Designing a nanobody against a Haliotis universal stress protein

The target, a PHOS32-like universal stress protein from Haliotis, or possibly one domain of it: MAEKSATSGSRVVVVALDGSEFSQNAFNWYKEHIYRPDDFVIAVHSPEYHHCLNAGHERPDIKQVVDQMEQEQQKKNKMLEGFSALLSDAGMTGKVKSVIGNPGEVIVRIADEENASMIITGARGIGKIRRTLLGSVSDYIVHHSHVPVTVCRR

The starting nanobody: QVQLQESGGGLVQAGGSLRLSCAASGRTSSINAMGWFRQAPGKEREFVAAVFLSGGRTYYADSVKGRFTISRDNAKNTVFLQMNSLKPEDTAVYYCAGSDEYYVYLRHNLMDYWGKGTQVTVSS

A model of the two together, with the target as the first chain:
């Protein structure tokens, strides 16, 4: 079923966002130099799985597990609202997705599912310095994408 | 299954006000955004206003900015559309709609759930 394309005839652009300075710089570069007004922009956030709640051998502490789940959901919702605001403030049409998994694999998969024309990504993620080569996520995207990839190094 | 029920439509004179309500029931936890569309006779269904249910951010069509206000209750199961300074051009069937996706701007073909609609008629 090819229901994943948001609009027929529009250029679909996937932008990888993780809240880092690198991903925001990549978005700003896309906005200033590549963006077309009829682009449909899909901002993709892929949080990695967190297993800090290892309850395999712990006694049942259901309230603590529930509280942690609620905190993670609130963080996800806040991040999605922030990315949605980023797109709307720029006057862009599109959507925001948050999918838990391996970020490189998630971003390539969503680009394929959405019939994207290109992927925009930063060279590094959260906590990285600008003087190093590609991070693992951008490296994966470049090697596995079936569409053009713009890697923003700034 | 999600069900959306509109209420509050009716007949009003130009310059008047009307408040629409939309109640969501069923498996509402999947809904990320709710909003309003309208369809006048002979026209395509068009976007009016929307709100994200988790953060409360709102969006409006240019034709209604400053006149309409979308809001929600704290339970996030009911969304309202306050329509002020109504014009004959606002006459339409108003539909409540919901989406499982976080779309920045909504179009009718992107919504997952629809209400049955409520008629709003603005007389001159």
């Amino acid at each position: 079923m090819a229901e994943k394309s948001a609009t027929s005839g529009s250029r679909v652009v996937v932008v990888a966002l993780d809240g880092s300075e690198f991903s925001q710089n990549a978005f700003n570069w896309y906005k200033e130099h590549i963006y077309r007004p009829d682009d449909f922009v899909i901002a993709v956030h892929s949080p990695e799985y967190h297993h800090c709640l290892n309850a395999g051998h712990e006694r049942p502490d259901i309230k603590q597990v529930v509280d942690q789940m609620e905190q993670e959901q609130q963080k996800k919702n806040k991040m999605l609202e922030g990315f949605s605001a980023l797109l709307s403030d720029a006057g862009m049409t599109g959507k925001v997705k948050s999918v838990i998994g391996n970020p490189g694999e998630v971003i390539v998969r969503i680009a394929d599912e959405e019939n994207a024309s290109m992927i925009i990504t930063g060279a590094r993620g959260i906590g990285k310095i600008r003087r190093t080569l590609l991070g693992s996520v951008s490296d994966y995207i470049v090697h596995h994408s079936h569409v053009p990839v713009t890697v923003c190094r700034r | 299954q999600v069900q959306l029920q509109e209420s509050g439509g009716g007949l009003v004179q130009a310059g008047g006000s009307l408040r629409l309500s939309c109640a969501a029931s069923g498996r509402t936890s999947s809904i990320n955004a709710m909003g309003w569309f309208r369809q006048a006779p002979g026209k395509e269904r068009e976007f009016v206003a929307a709100v994200f249910l988790s953060g409360g951010r709102t969006y409006y069509a240019d034709s209604v900015k400053g006149r309409f206000t979308i809001s929600r209750d704290n339970a996030k199961n009911t969304v309202f559309l306050q329509m002020n300074s109504l014009k004959p051009e606002d006459t339409a069937v108003y539909y409540c709609a919901g989406s499982d996706e976080y779309y920045v701007y909504l179009r009718h073909n992107l919504m997952d759930y629809w209400g049955k609609g409520t008629q709003v008629t603005v007389s001159s």

The site joins a helical stretch of the target, from Q74 to S88, to the strand at G94 to V96, with F40 and nearby loops at its edge. The binder's CDR3 pairs with that strand through the backbones of Y102 and V104, while CDR2 meets the helix. Numbering runs sequentially along each chain, without an antibody scheme.

Every structure and binding effect here is computed, and none is an experimental finding. Each round substitutes binder residues in the baseline, the best design so far.

Q: Does F52K+Y102M+V104F strengthen the binder's hold on the target?

A: No, predicted binding gets much weaker, and no reliable pose emerges. Binder Y102 and V104 supply the strand pairing and rest against target L80 and L87 respectively, while F52 only grazes the helix. Disturbing both anchors may be the problem, but the three effects cannot be separated.

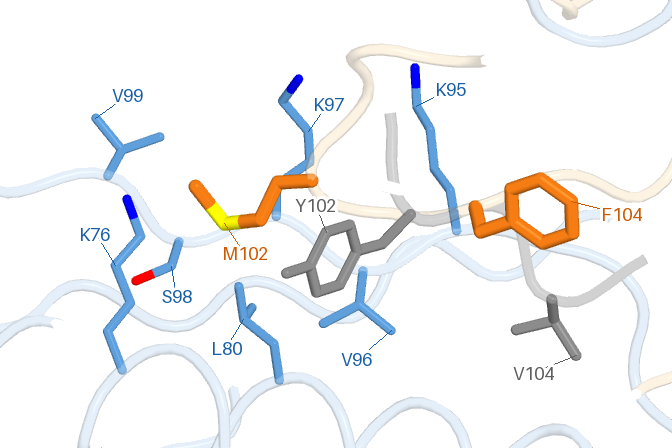
V104F and Y102M laid onto the earlier pose near target L80, K95 and V96, with old side chains gray, new ones orange and target residues blue. Here and below, any dashes link polar atoms that lie close in one sampled model; a bond that most other predictions lack is treated as absent in the text.

Q: Is R57I favourable or unfavourable for binding?

A: Unfavourable, by prediction. Binder R57 lies against target A85 and hydrogen-bonds to S88; with isoleucine, the complex cannot be modelled with confidence. This part of the helix probably suits a long side chain with a polar tip.

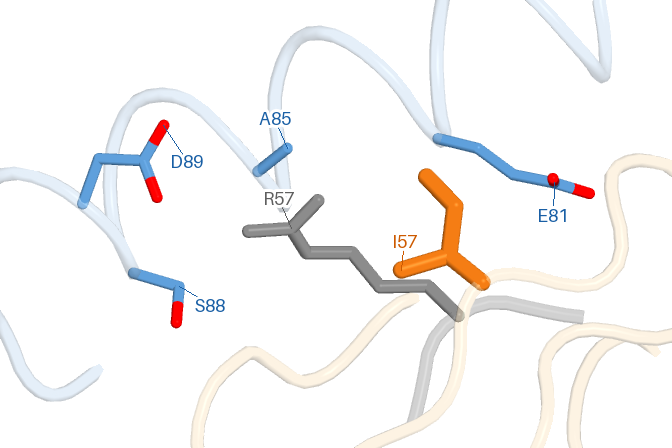
R57I beside target E81, A85, S88 and D89.

Q: Is binding lost with Y59G?

A: No, the model says it is gained, and this becomes the baseline. Binder Y59, in CDR2, only brushes target S84, and glycine makes no lasting contact. Elsewhere, binder Y102 gains packing on S84 and Y105 loses it on S88. Removing the ring may let the loops settle differently, though the contacts offer no clear explanation.

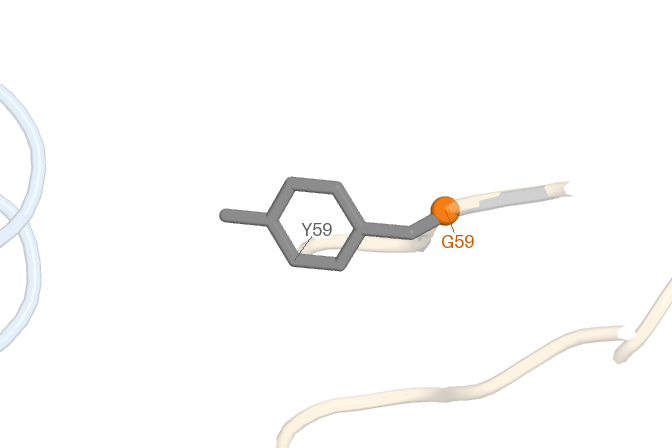
Y59G, with the old binder laid onto the new pose and no target residue near enough to draw.

Q: Would E101I+Y102L tighten or loosen the grip on the target?

A: Loosen it greatly, the prediction says, leaving no dependable pose. Binder E101 forms salt bridges with target K95 and K97, although it also sits near the like-charged E114. Isoleucine cannot make those bridges, and leucine removes the ring lying on target L80 and S84. Either loss could matter.

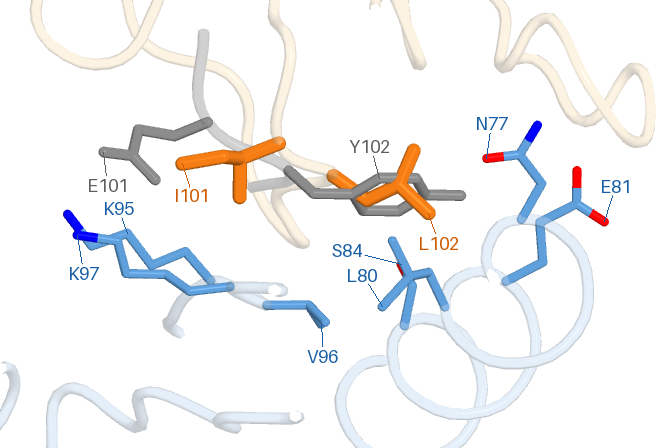
Y102L and E101I among target L80, S84, K95 and K97.

Q: How would you characterise the impact of S99M+V104S on the bound state?

A: The modelled bound state is strongly destabilised, with no convincing placement of the binder. Binder S99 has no steady target contact, whereas V104 nestles against target L87, S88 and G94. Serine offers less nonpolar surface, but methionine might also distort CDR3, so neither can be blamed alone.

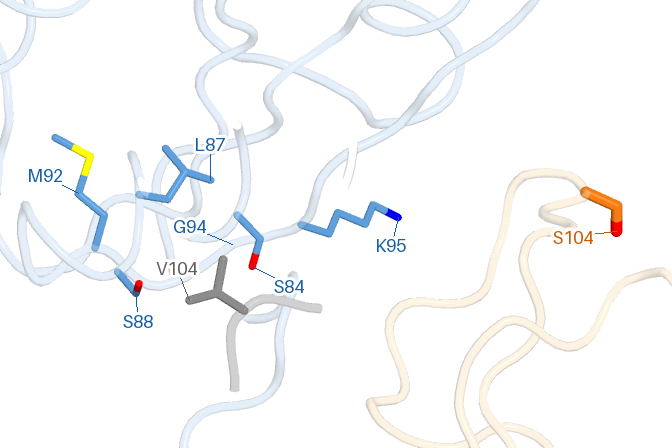
V104S laid onto the earlier pose near target L87, S88, M92 and G94.

Q: What does S54D+R107S+N109Y do to the interaction with the target?

A: It is predicted to loosen the interaction severely, and the pose becomes uncertain. Binder S54 touches target N77 and forms a backbone hydrogen bond with it. Binder R107 and N109 merely skim the target's N-terminal segment, with R107 also near T93. These light contacts do not explain so large a decline.

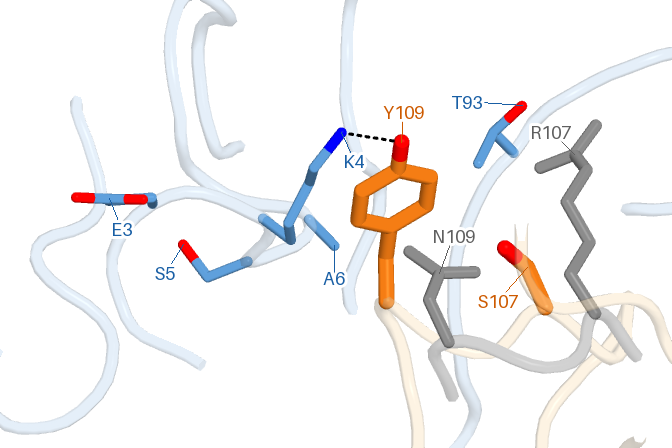
N109Y and R107S near target E3, K4, S5, A6 and T93.

Q: Does Y102F+V104S+L110Y strengthen the hold on the target?

A: Yes, it strengthens predicted binding, and all three enter the baseline. Binder F102 packs against target N77, L80, E81 and V96 and keeps the strand pairing. S104 keeps its pairing too, and adds hydrogen bonds to the backbone of target M92 and G94, which a hydroxyl can make and valine's side chain cannot. Y110 trades leucine's packing on target A6 for glancing contacts.

CDR2 also gains contacts with target E81 and A85, while binder E101 loses its bridge to K97. The credit belongs to the set, but serine at 104 can evidently work, despite its earlier result alongside S99M.

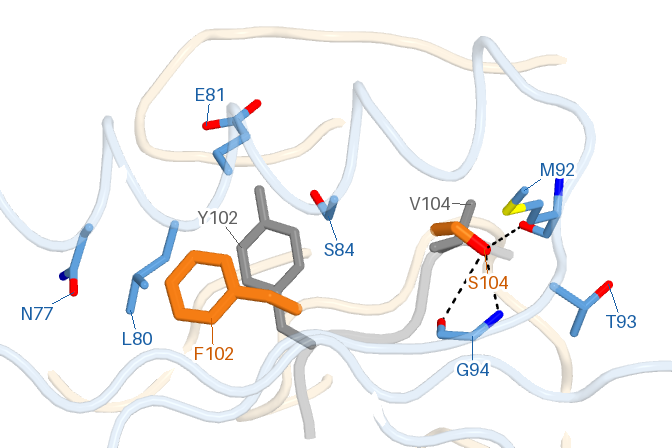
Y102F and V104S with target N77, L80, E81, M92 and G94.

Q: Is Y110E favourable or unfavourable for binding?

A: The calculation finds it unfavourable. Binder Y110 lightly touches target S5, F40 and T93, while glutamate holds no steady contact. Binder R107 also loses a hydrogen bond to T93, although Y103 gains one to S84. A bulky, uncharged residue may help support this edge of the interface.

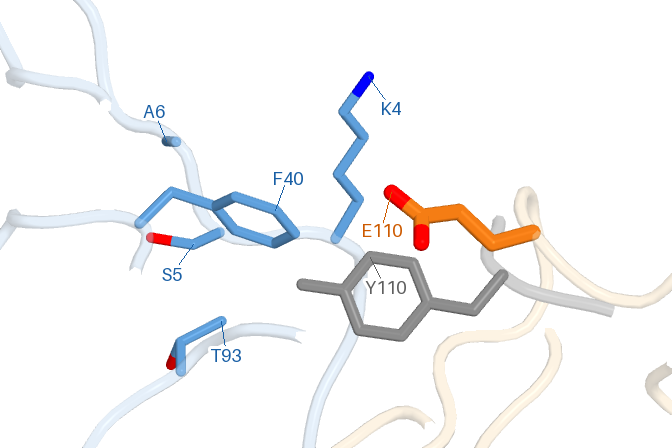
Y110E near target S5, A6, F40 and T93.

Q: Is binding lost with I31T+F102Y+N109R?

A: Yes, predicted binding declines sharply. Binder position 31, in CDR1, stays off the target, and R109 now rests on target S5. Tyrosine at 102 keeps the strand pairing but loses packing on target N77 and V96, and binder F52, S54 and G55 all lose contacts with E81. Binder E101 bridges to K95 and K97 again, so those salt bridges apparently cannot make up for the rest.

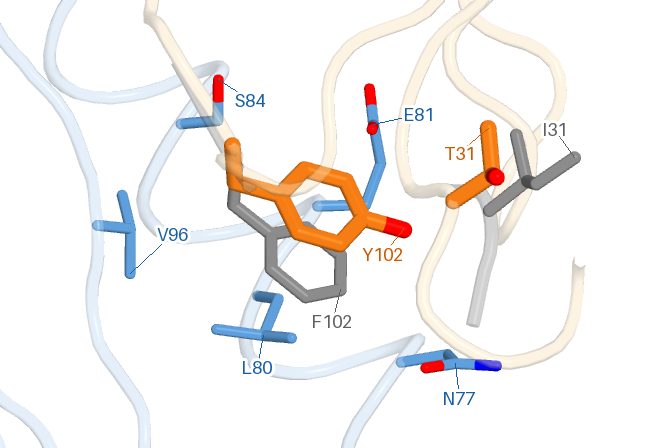
F102Y and I31T, with target N77, L80, E81 and V96.

Q: Would R57V+F102Q+Y103W tighten or loosen the grip?

A: Loosen it considerably in the model, which finds no trustworthy pose. Valine cannot reproduce binder R57's hydrogen bonds to target S84 and S88. Glutamine replaces the ring on target L80 with a polar group, and tryptophan enlarges the residue lying on F40 and K95. Any of these could contribute.

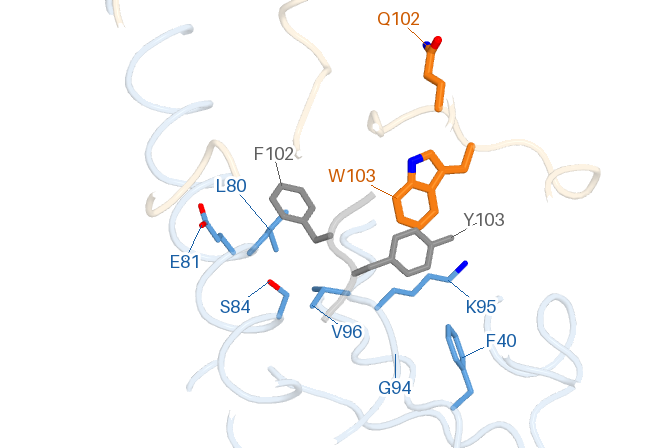
F102Q and Y103W laid onto the earlier pose near target F40, L80, K95 and V96.

Q: How would you characterise the impact of S104Y on the bound state?

A: The computed bound state is heavily destabilised, and no clear pose remains. Binder S104 fits against target L87 and S88 while bonding to the backbone of M92 and G94. Tyrosine probably has no room between helix and strand, which also fits the earlier variant carrying phenylalanine here.

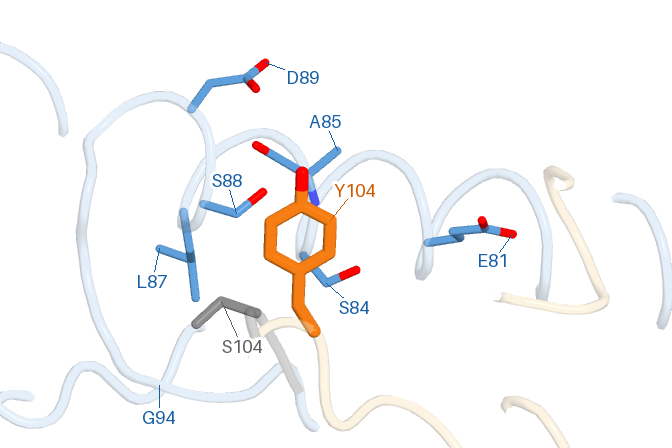
S104Y laid onto the earlier pose near target S84, L87, S88 and G94.

Q: What does G55A do to the interaction?

A: Nothing notable; the predicted interaction holds, and the baseline keeps glycine. Binder position 55 hydrogen-bonds to target E81 through its backbone both before and after. The added methyl group seems neither to obstruct nor to help.

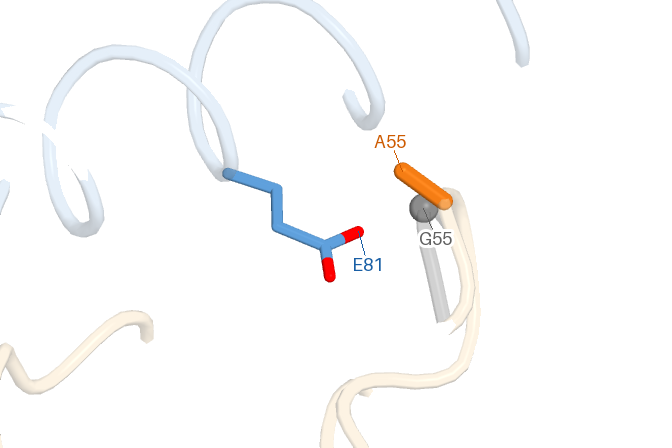
G55A beside target E81.

Q: Does S54E+Y105K strengthen the hold on the target?

A: Yes, binding is predicted to strengthen, and both join the baseline. Binder E54 packs along target N77, K78 and E81, giving up serine's backbone bond to E81. Nearby K78 may suit its charge, though no salt bridge appears. K105 only skims target G91 to T93, losing tyrosine's packing there and its bond to S88.

Binder R57 gains a salt bridge with target E81, and F102 a backbone hydrogen bond to S84. These may outweigh the losses, which include binder F52 and G55 on E81 and Y103 on F40. Neither substitution is tested alone.

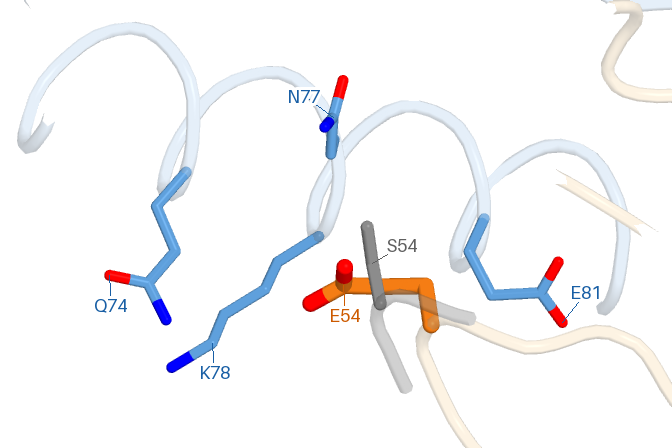
S54E beside target Q74, N77, K78 and E81.

Q: Is E54S+S104T+K105R favourable or unfavourable for binding?

A: Strongly unfavourable, as modelled. Binder S54 retains only target N77, leaving K78 and E81. T104 keeps serine's hydrogen bonds but packs on G94 in place of S88, and R105 just grazes T93. Binder F102 and R107 lose their bonds to target S84 and T93, despite gains by R57 and Y103. Several small shifts may add up, even with the strand pairing intact.

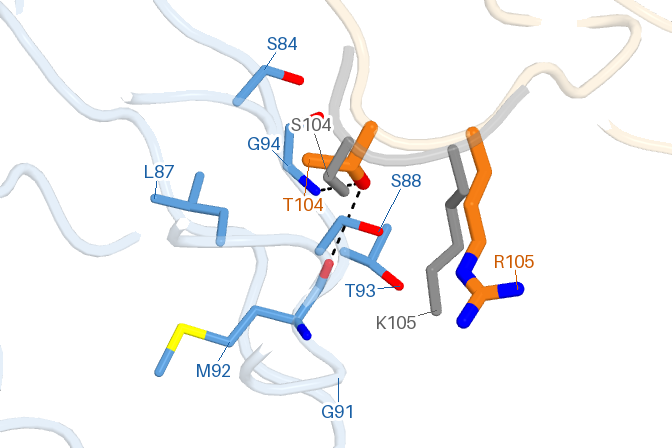
S104T and K105R near target L87, S88, M92, T93 and G94.

Q: Is binding lost with F52K+R57I+K105N?

A: Yes, expected binding falls steeply, and the binder finds no settled position. Binder F52 and K105 touch the target only lightly, but R57 bridges to target E81 and lies across S84 and A85. Losing arginine is a plausible cause, since R57I alone also fared poorly, though the other substitutions may contribute.

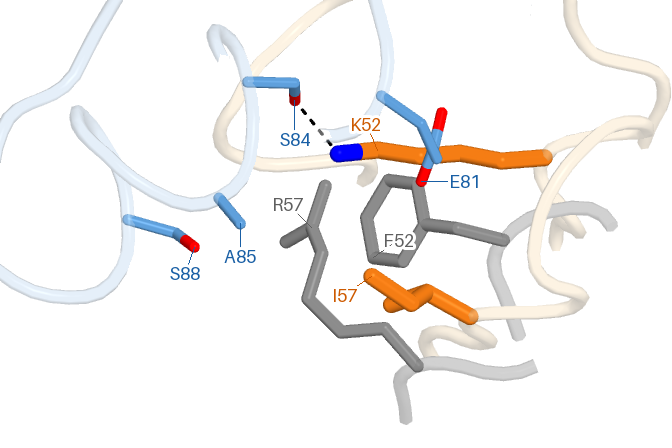
R57I and F52K near target E81, S84, A85 and S88.

Q: Would D100E+F102W tighten or loosen the grip?

A: Likely neither, the model suggests, so the baseline stands. Binder position 100 has no steady target contact either way. W102 covers the same target residues as phenylalanine and keeps the pairing with V96. Its bond to target S84 goes, while binder R57 and Y103 gain bonds there. This patch appears to accept a larger ring.

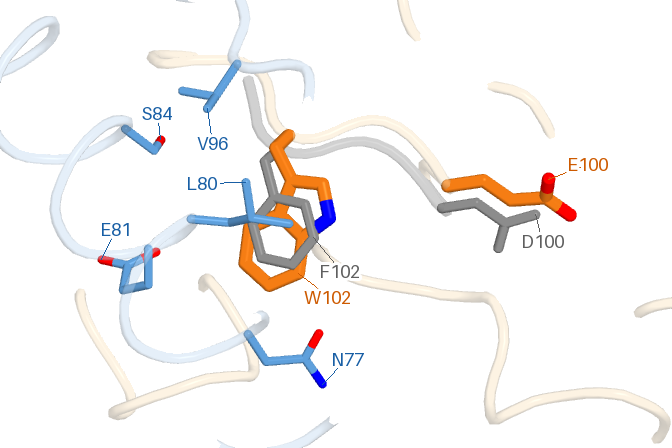
F102W and D100E, with target N77, L80, E81, S84 and V96.

The best design overall comes from round 13 and carries S54E+Y59G+Y102F+V104S+Y105K+L110Y. It is predicted to bind far better than the starting nanobody, with a confidently modelled interface.

Its sequence: QVQLQESGGGLVQAGGSLRLSCAASGRTSSINAMGWFRQAPGKEREFVAAVFLEGGRTGYADSVKGRFTISRDNAKNTVFLQMNSLKPEDTAVYYCAGSDEFYSKLRHNYMDYWGKGTQVTVSS

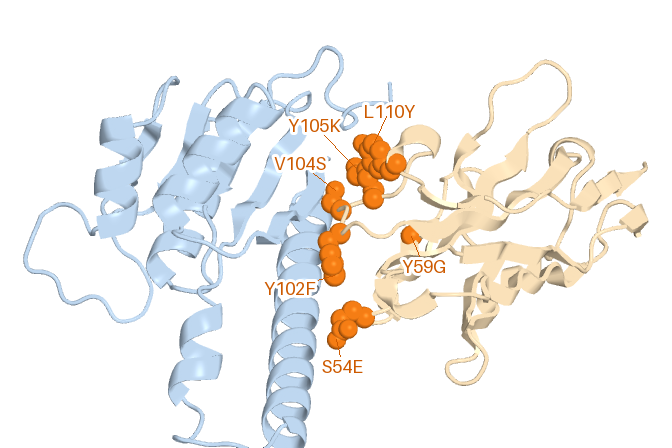
The final complex, with the target pale blue, the binder pale orange and side chains that differ from the start as orange spheres.

What does this target want from a binder? The predictions favour a CDR3 whose backbone pairs with target V96 and G94 through positions 102 and 104. Position 102 suits an aromatic ring over target L80, with phenylalanine in the best design and tryptophan apparently tolerated. Position 104 suits a small residue, and serine there can bond to the target's backbone. Along the helix, the predictions favour binder R57 reaching target E81, S84 and A85, with E54, introduced alongside K105, lying on N77 and K78. They also favour glycine over tyrosine at 59. Binder Y103 on target K95, R107 on T93 and Y110 on A6 complete the interface.

The predictions argue against a bulky ring at binder position 104, a branched hydrophobic residue at 57 and glutamate at 110. Non-aromatic residues at 102 also fare badly, though they are only tried alongside other substitutions.